Side-chain replacements in a minibinder against TusC

The starting design is a helical minibinder of 66 residues that rests its second and third helices, and the loop between them, against the sulfurtransferase complex subunit TusC from Neptunomonas. All structures and binding effects described here are predictions, and none has been measured.

Target sequence: MQQKKLLIILSRAPYGNAHSKDALDIALTAAAFEQEVALLFCEDACSILLNSQQPEKTGQKNLASICSALPMYDIETLYVEQRALKENGINASDLILPAHEVDQAAIASLIRESDIVLRF

Starting binder sequence: PPFNIEEMKRLADEFEEALEDGDEERLEEVAAQIINLKNESGGDIGLDDEERIFFLRLIIRAIQYV

Predicted structure:
């Protein structure tokens, strides 16, 4: 069975819509099928990786709690857009999981190196 | 831009037909179209929970054939 590199890009805030939950559900499911999964948090989605103690900001379910499960599924490759951290006033040290800061050139490389890209 | 439900339903039907026929080349082509259509869509505004789950499962299955 050939393993594929799947890059899942999240770009929307965690409340008021289902996009971020859909992305995480697909990531966990793809990893369960032994696909190589990486997540890239862009724009407002970088707030998903903040503080798990603010469930009302993440809608009905605490997405930060779902993200905490990612390492258990061998999803350990997380990227966060450097500009998004700056524009949202977020320090990388404030994130609940380690994530690699990437600029636009690195994002382009990630997309180019992936077999499948899904955008949310 | 709204999610193109009608086109995705058509692709789902083609996916199932290719699977039943054992047409590996067609299955790969349709799976790629499903992924491309997802990425071109602006969102899922207007979908109920059943439709959303159906399309998520379709996308997960399509990933295996791309």
């Amino acid at each position: 069975m050939q393993q594929k590199k799947l890059l899942i890009i999240l770009s929307r805030a965690p409340y008021g819509n289902a996009h971020s939950k859909d992305a995480l559900d697909i990531a966990l499911t793809a990893a369960a099928f032994e696909q190589e999964v990486a997540l890239l948090f862009c724009e407002d989605a970088c707030s998903i990786l903040l503080n798990s103690q603010q469930p009302e900001k993440t809608g009905q379910k605490n997405l930060a709690s779902i993200c905490s499960a990612l390492p258990m599924y061998d999803i350990e490759t997380l990227y966060v857009e450097q500009r998004a951290l700056k524009e949202n006033g977020i320090n990388a040290s404030d994130l609940i999981l380690p994530a690699h800061e990437v600029d636009q050139a690195a994002i382009a490389s990630l997309i180019r190196e992936s077999d499948i890209v899904l955008r949310f | 831009p709204p999610f193109n439900i009608e086109e995705m339903k058509r692709l789902a039907d083609e996916f199932e037909e290719a699977l039943e026929d054992g047409d590996e080349e067609r299955l790969e082509e349709v799976a790629a179209q499903i992924i491309n259509l997802k990425n071109e869509s602006g969102g899922d505004i207007g979908l109920d929970d059943e439709e959303r789950i159906f399309f998520l499962r379709l996308i997960i299955r399509a990933i295996q054939y791309v």

From the second helix, Ile35 lies on target Leu118, while Lys38 and Asn39 hydrogen-bond to the backbone of the same strand. The loop meets target Arg12 and His19. Along the third helix, Arg52 pairs with target Asp22, and Leu56, Ile59, Ile60 and Ile63 cover a largely nonpolar surface including target Ile26, Thr29 and Leu118. Each design is compared with the reference, the best binder found up to that point.

The first replacement, N39T, alters an asparagine that hydrogen-bonds to the backbone of target Val117 and Arg119. The variant is predicted to bind less strongly. Threonine keeps only the Val117 bond, and binder Ile35 and Ile59 lose target Leu118. The shorter side chain seems unable to bridge the strand as the amide does.

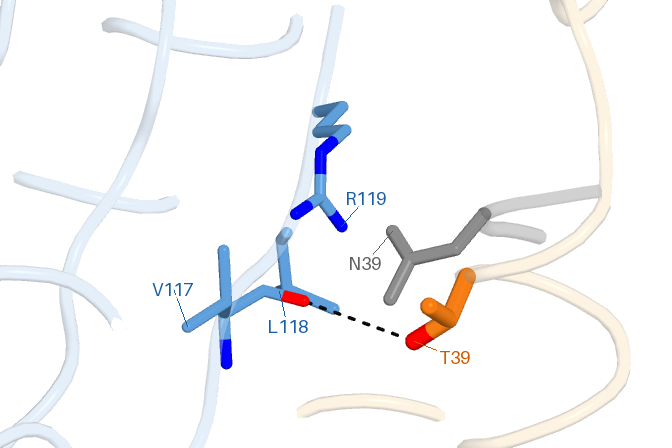
N39T beside target Val117, Leu118 and Arg119, with the old side chain gray, the new one orange and target residues blue. Each close-up shows one of several predicted models, with close polar atoms joined by dashes; the description keeps to bonds found in a majority of the models.

I35M replaces the isoleucine resting on target Leu118. It makes for a much worse predicted binder. No reliable bound arrangement emerges, so one can only suggest that flexible methionine fits less well than compact, branched isoleucine.

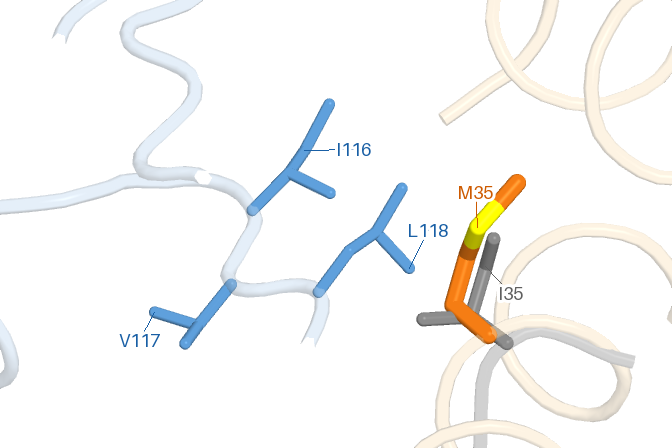
I35M near target Ile116, Val117 and Leu118.

Q64L changes a third-helix glutamine that only grazes target Phe33. The computed outcome is a large gain in binding. Leucine settles against target Met1, Phe33 and Gln35, plausibly because a hydrocarbon side chain covers the aromatic ring better than a polar amide. Binder Ile63 also reaches target Leu6, and Arg52 adds a salt bridge to target Asp25, though it now lies near the like-charged Lys21. This design becomes the reference.

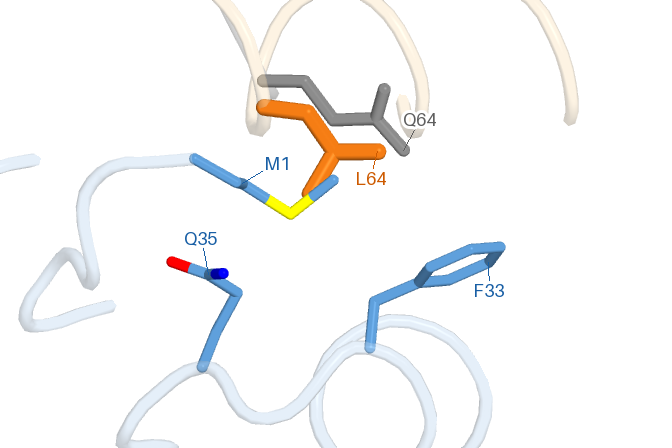
Q64L with target Met1, Phe33 and Gln35.

In the loop, G43P replaces a glycine that brushes target His19. It is expected to weaken binding greatly. Proline makes only marginal contact with target Arg12, and the flanking Gly42 and Asp44 lose their hydrogen bonds to target Arg12 and His19. The loop may need a backbone shape that glycine adopts most easily.

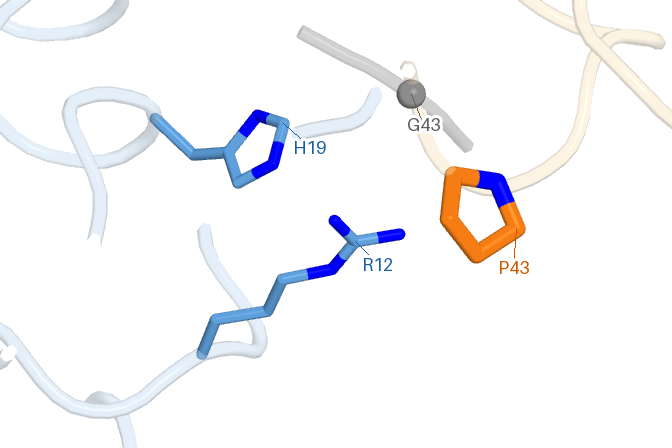
G43P near target Arg12 and His19.

G43A+D44Q+I45V alters that glycine, the aspartate bonded to target His19, and an isoleucine skimming target Asp22 and Phe120. The variant is predicted to bind far less strongly. Ala43 bonds to target Arg12 through its backbone and Val45 lies on His19, but Gln44 loses the His19 bond. The loop appears rearranged, and no single replacement can be blamed.

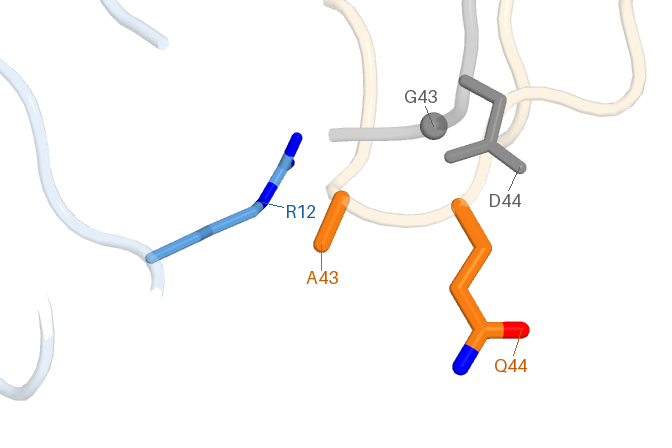
G43A and D44Q near target Arg12, with the old binder laid onto the new pose.

G42K+L64H+Y65L changes the glycine whose backbone bonds to target Arg12, the leucine on target Met1, Phe33 and Gln35, and a tyrosine just touching target Lys4. Together they make for a much worse modelled binder. Lys42 keeps the backbone bond but brings a positive charge toward the arginine, His64 retains only Phe33, and Leu65 has no lasting contact. Any of these could contribute.

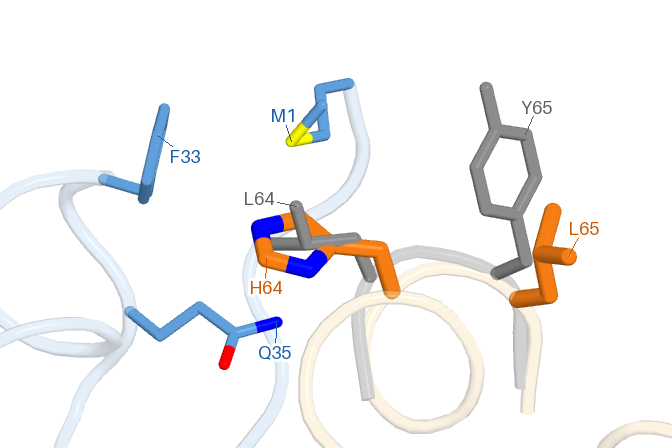
L64H and Y65L with target Met1, Phe33 and Gln35.

N39I returns to the asparagine bonded to target Val117 and Arg119. The predicted outcome is a large loss of binding. The complex cannot be modelled with confidence. An isoleucine side chain forms no hydrogen bonds, which, taken with the threonine result, suggests that the strand needs a polar partner of sufficient reach.

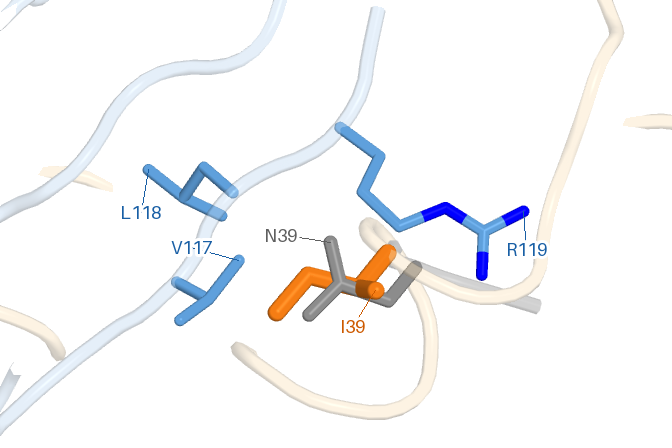
N39I beside target Val117, Leu118 and Arg119, with the variant laid onto the earlier design's pose.

D44L+I60Y+V66D replaces the aspartate bonded to target His19, the isoleucine on target Ile26 and Thr29, and the terminal valine, which touches target Ile116 and bonds to Lys4 through its backbone. The combination is expected to weaken binding severely. No dependable placement results; a lost hydrogen bond, a crowding ring and a charge beside Ile116 are all possible causes.

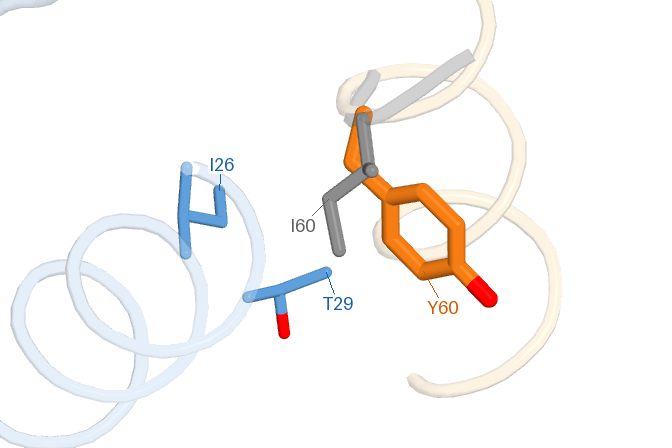
I60Y with target Ile26 and Thr29.

L56K alters the leucine lying against target Asp22 and Ile26. The variant is predicted to bind much less strongly. Lysine keeps both contacts and forms salt bridges with target Asp22 and Asp25, while binder Arg52 loses Asp25. The new charge seems to compete with the arginine, and burying it beside Ile26 may cost more than the pairing returns.

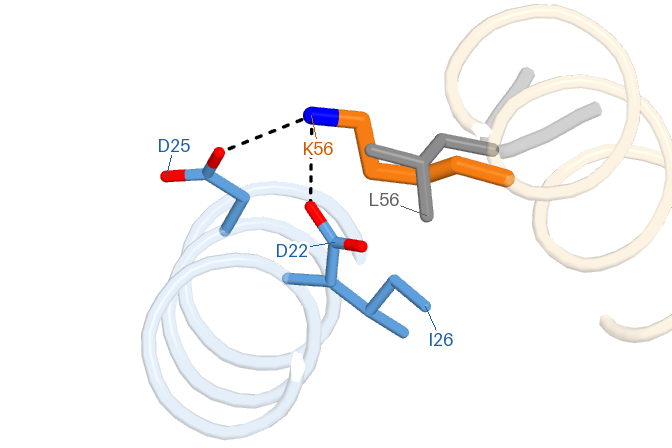
L56K among target Asp22, Asp25 and Ile26.

G42Y adds a ring at the glycine whose backbone bonds to target Arg12. It makes for a worse predicted binder. Tyrosine keeps that bond and leans on target Arg119, and binder Asp44 pairs with Arg12. However, binder Arg52 and Ile63 lose target Asp25 and Leu6, so the added bulk may unsettle the third helix.

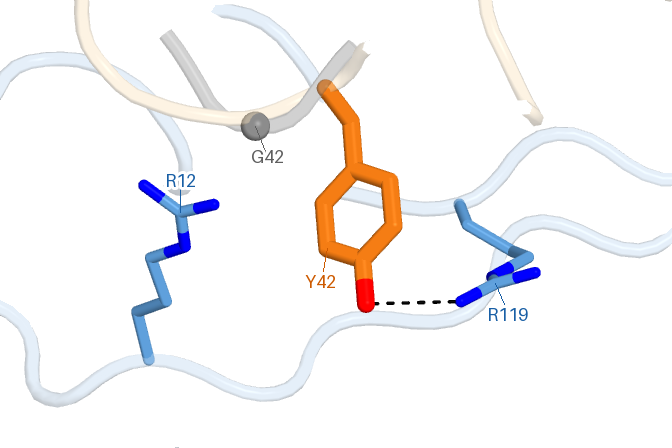
G42Y with target Arg12 and Arg119.

G43S+D44L+L64I changes both loop residues near target His19 and the leucine on target Met1, Phe33 and Gln35. The computed outcome is a large loss of binding. Ser43 takes over the His19 hydrogen bond, but Leu44 contacts little, Gly42 releases target Arg12, and Ile64 touches Phe33 alone. The cost cannot be divided between loop and helix.

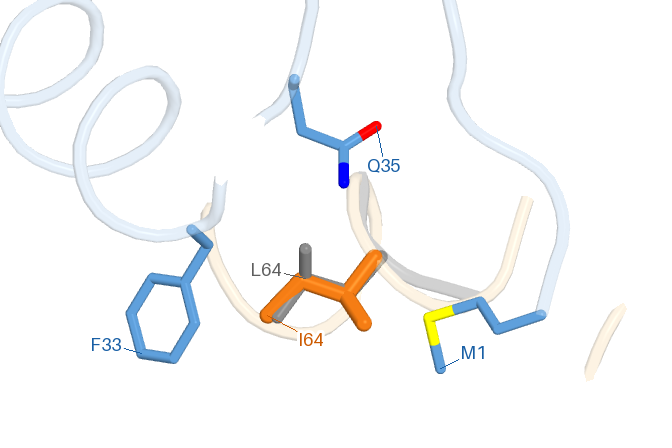
L64I with target Met1, Phe33 and Gln35.

K38G+R52N+I63M replaces the lysine that bonds to target Arg119 and lies on Phe120, the arginine paired with target Asp22 and Asp25, and the isoleucine on target Leu6, Ile116 and Leu118. It is expected to weaken binding greatly. With all three anchors altered, no credible complex is obtained, and their separate importance remains unknown.

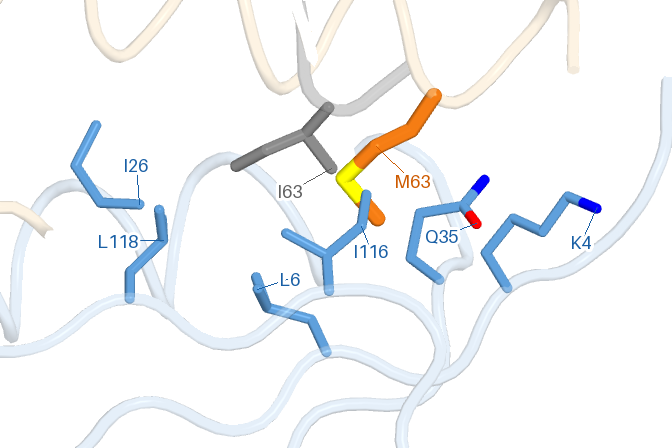
I63M amid target residues including Leu6, Ile116 and Leu118.

I59W enlarges the isoleucine between target Ile26 and Leu118. The variant is predicted to bind far less strongly. Tryptophan keeps only Leu118 and the binder shifts. Its Arg57 and Arg61 find target Asp25 and Phe33, but Ile35 and Lys38 lose their hold on the strand. The indole is apparently too large for this central site.

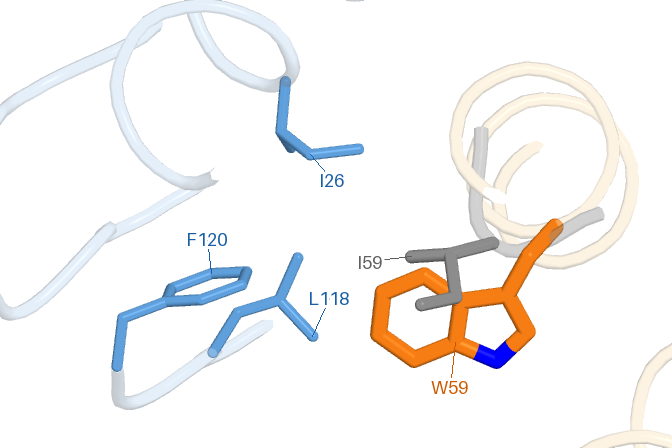
I59W with target Ile26, Leu118 and Phe120.

I35T revisits the isoleucine on target Leu118. It makes for a much worse modelled binder. The binder's position is again uncertain. Threonine is branched but smaller and polar, so, considering methionine too, both shape and nonpolar character seem to matter.

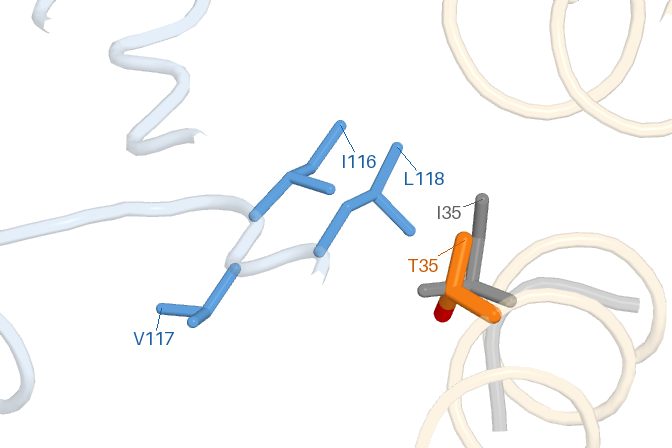
I35T near target Ile116, Val117 and Leu118.

I59M+I60R+L64F alters the third-helix residues covering target Ile26, Leu118, Thr29 and the Phe33 patch. The predicted outcome is a large loss of binding. Met59 trades Leu118 for target Phe120, Arg60 leaves Ile26 and pairs with target Asp25, which Arg52 loses, and Phe64 adds Thr29. The new contacts apparently do not make up for the disturbed packing, though no replacement is isolated.

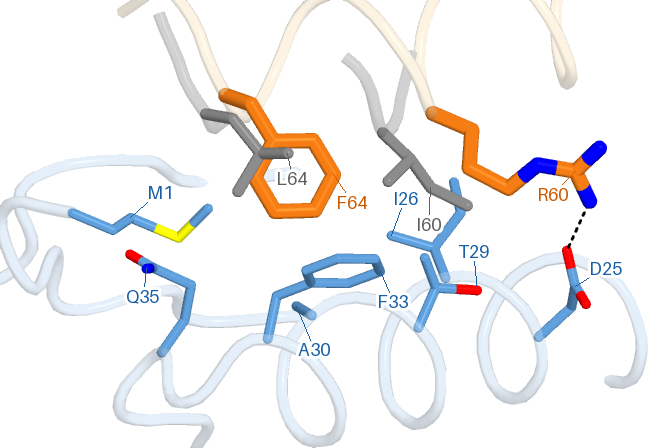
L64F and I60R with target residues including Asp25, Thr29 and Phe33.

Y65W replaces the tyrosine at the fringe of target Lys4. It is expected to weaken binding sharply. Tryptophan makes no persistent target contact, binder Ile35 moves from target Leu118 to Ile116, and Arg52 loses target Asp25. These changes do not readily explain so large an effect.

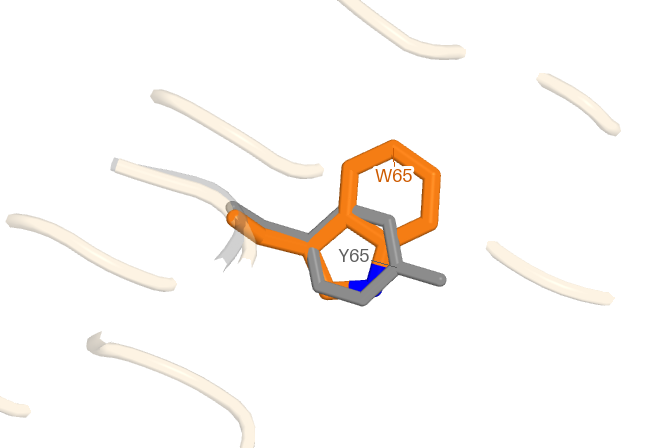
Y65W, with no target residue close enough to be drawn.

G42E+Y65F+V66A changes the glycine bonded to target Arg12, the same tyrosine, and the valine at target Lys4 and Ile116. The variant is predicted to bind more strongly. Glu42 keeps the backbone bond and adds a salt bridge to Arg12, Phe65 and Ala66 preserve their predecessors' contacts, and binder Ile35 also reaches Ile116. The charge pair is a plausible cause, but it is not tested alone. This design becomes the reference.

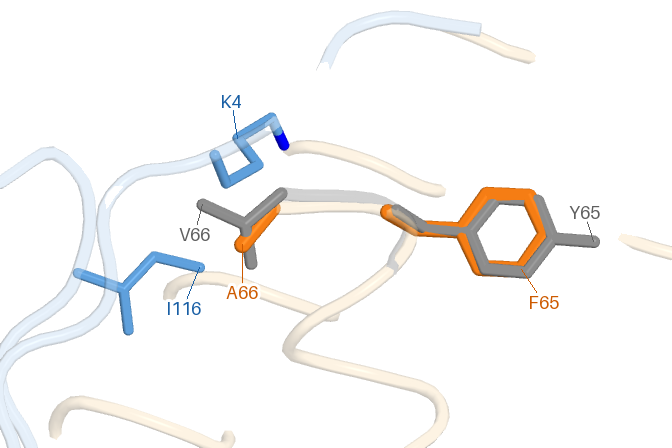
V66A and Y65F with target Lys4 and Ile116.

L56K, now applied to this reference, again replaces the leucine on target Asp22 and Ile26. It makes for a much worse predicted binder. As before, lysine pairs with target Asp22 and Asp25 while Arg52 loses Asp25, and here binder Ile59 also loses Ile26. The repetition supports a preference for a nonpolar residue.

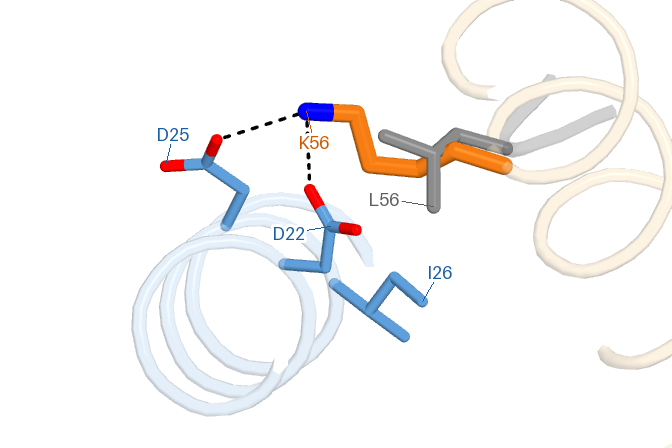
L56K with target Asp22, Asp25 and Ile26.

D21A+E24L+K38H replaces two acidic residues with no stable target contact and the lysine at target Arg119 and Phe120. The computed outcome is a loss of binding. Ala21 and Leu24 stay clear of the target and His38 reproduces the lysine's contacts, although Arg52 loses target Asp25. The contacts leave the cause unclear.

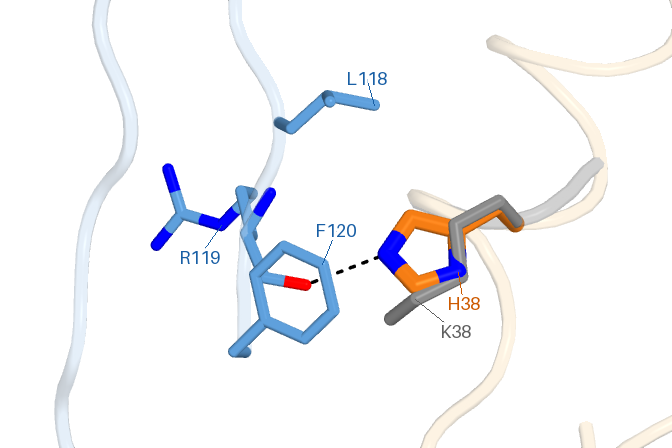
K38H beside target Leu118, Arg119 and Phe120.

The best design overall is therefore G42E+Q64L+Y65F+V66A, which has a confidently modelled interface and is predicted to bind much more strongly than the starting design.

Final binder sequence: PPFNIEEMKRLADEFEEALEDGDEERLEEVAAQIINLKNESEGDIGLDDEERIFFLRLIIRAILFA

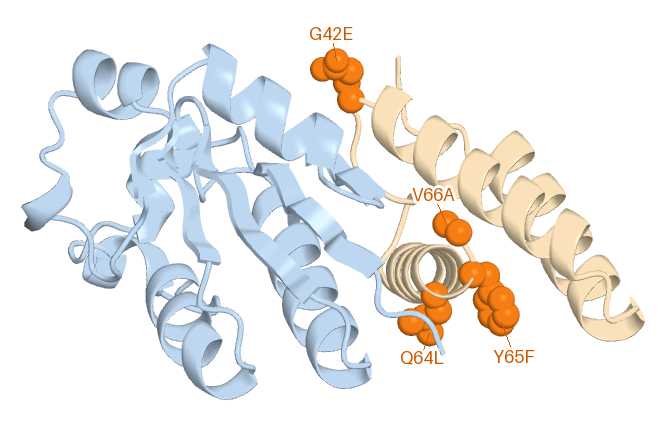
The final complex, with the target pale blue, the binder pale orange and side chains that differ from the start as orange spheres.

The predictions favor a closely fitted aliphatic core: binder Ile35, Ile59 and Ile63 around target Leu118, Leu56 and Ile60 on target Ile26, and Leu64 on target Phe33, the last being the only gain traced to a single replacement. Around this core they favor polar partners, with Asn39 and Lys38 bonding to the target's strand backbone, Arg52 meeting target Asp22 and Asp25, and Asp44 meeting target His19. Gly43 is best retained, and an acidic residue at position 42 appears to suit target Arg12. The support for Lys38, Glu42, Asp44, Arg52, Ile60 and Ile63 rests on contacts and combined replacements only. The predictions disfavor methionine or threonine at 35, threonine or isoleucine at 39, proline at 43, large rings at 42 and 59, tryptophan at 65, and a positive charge at 56, even when it forms new salt bridges.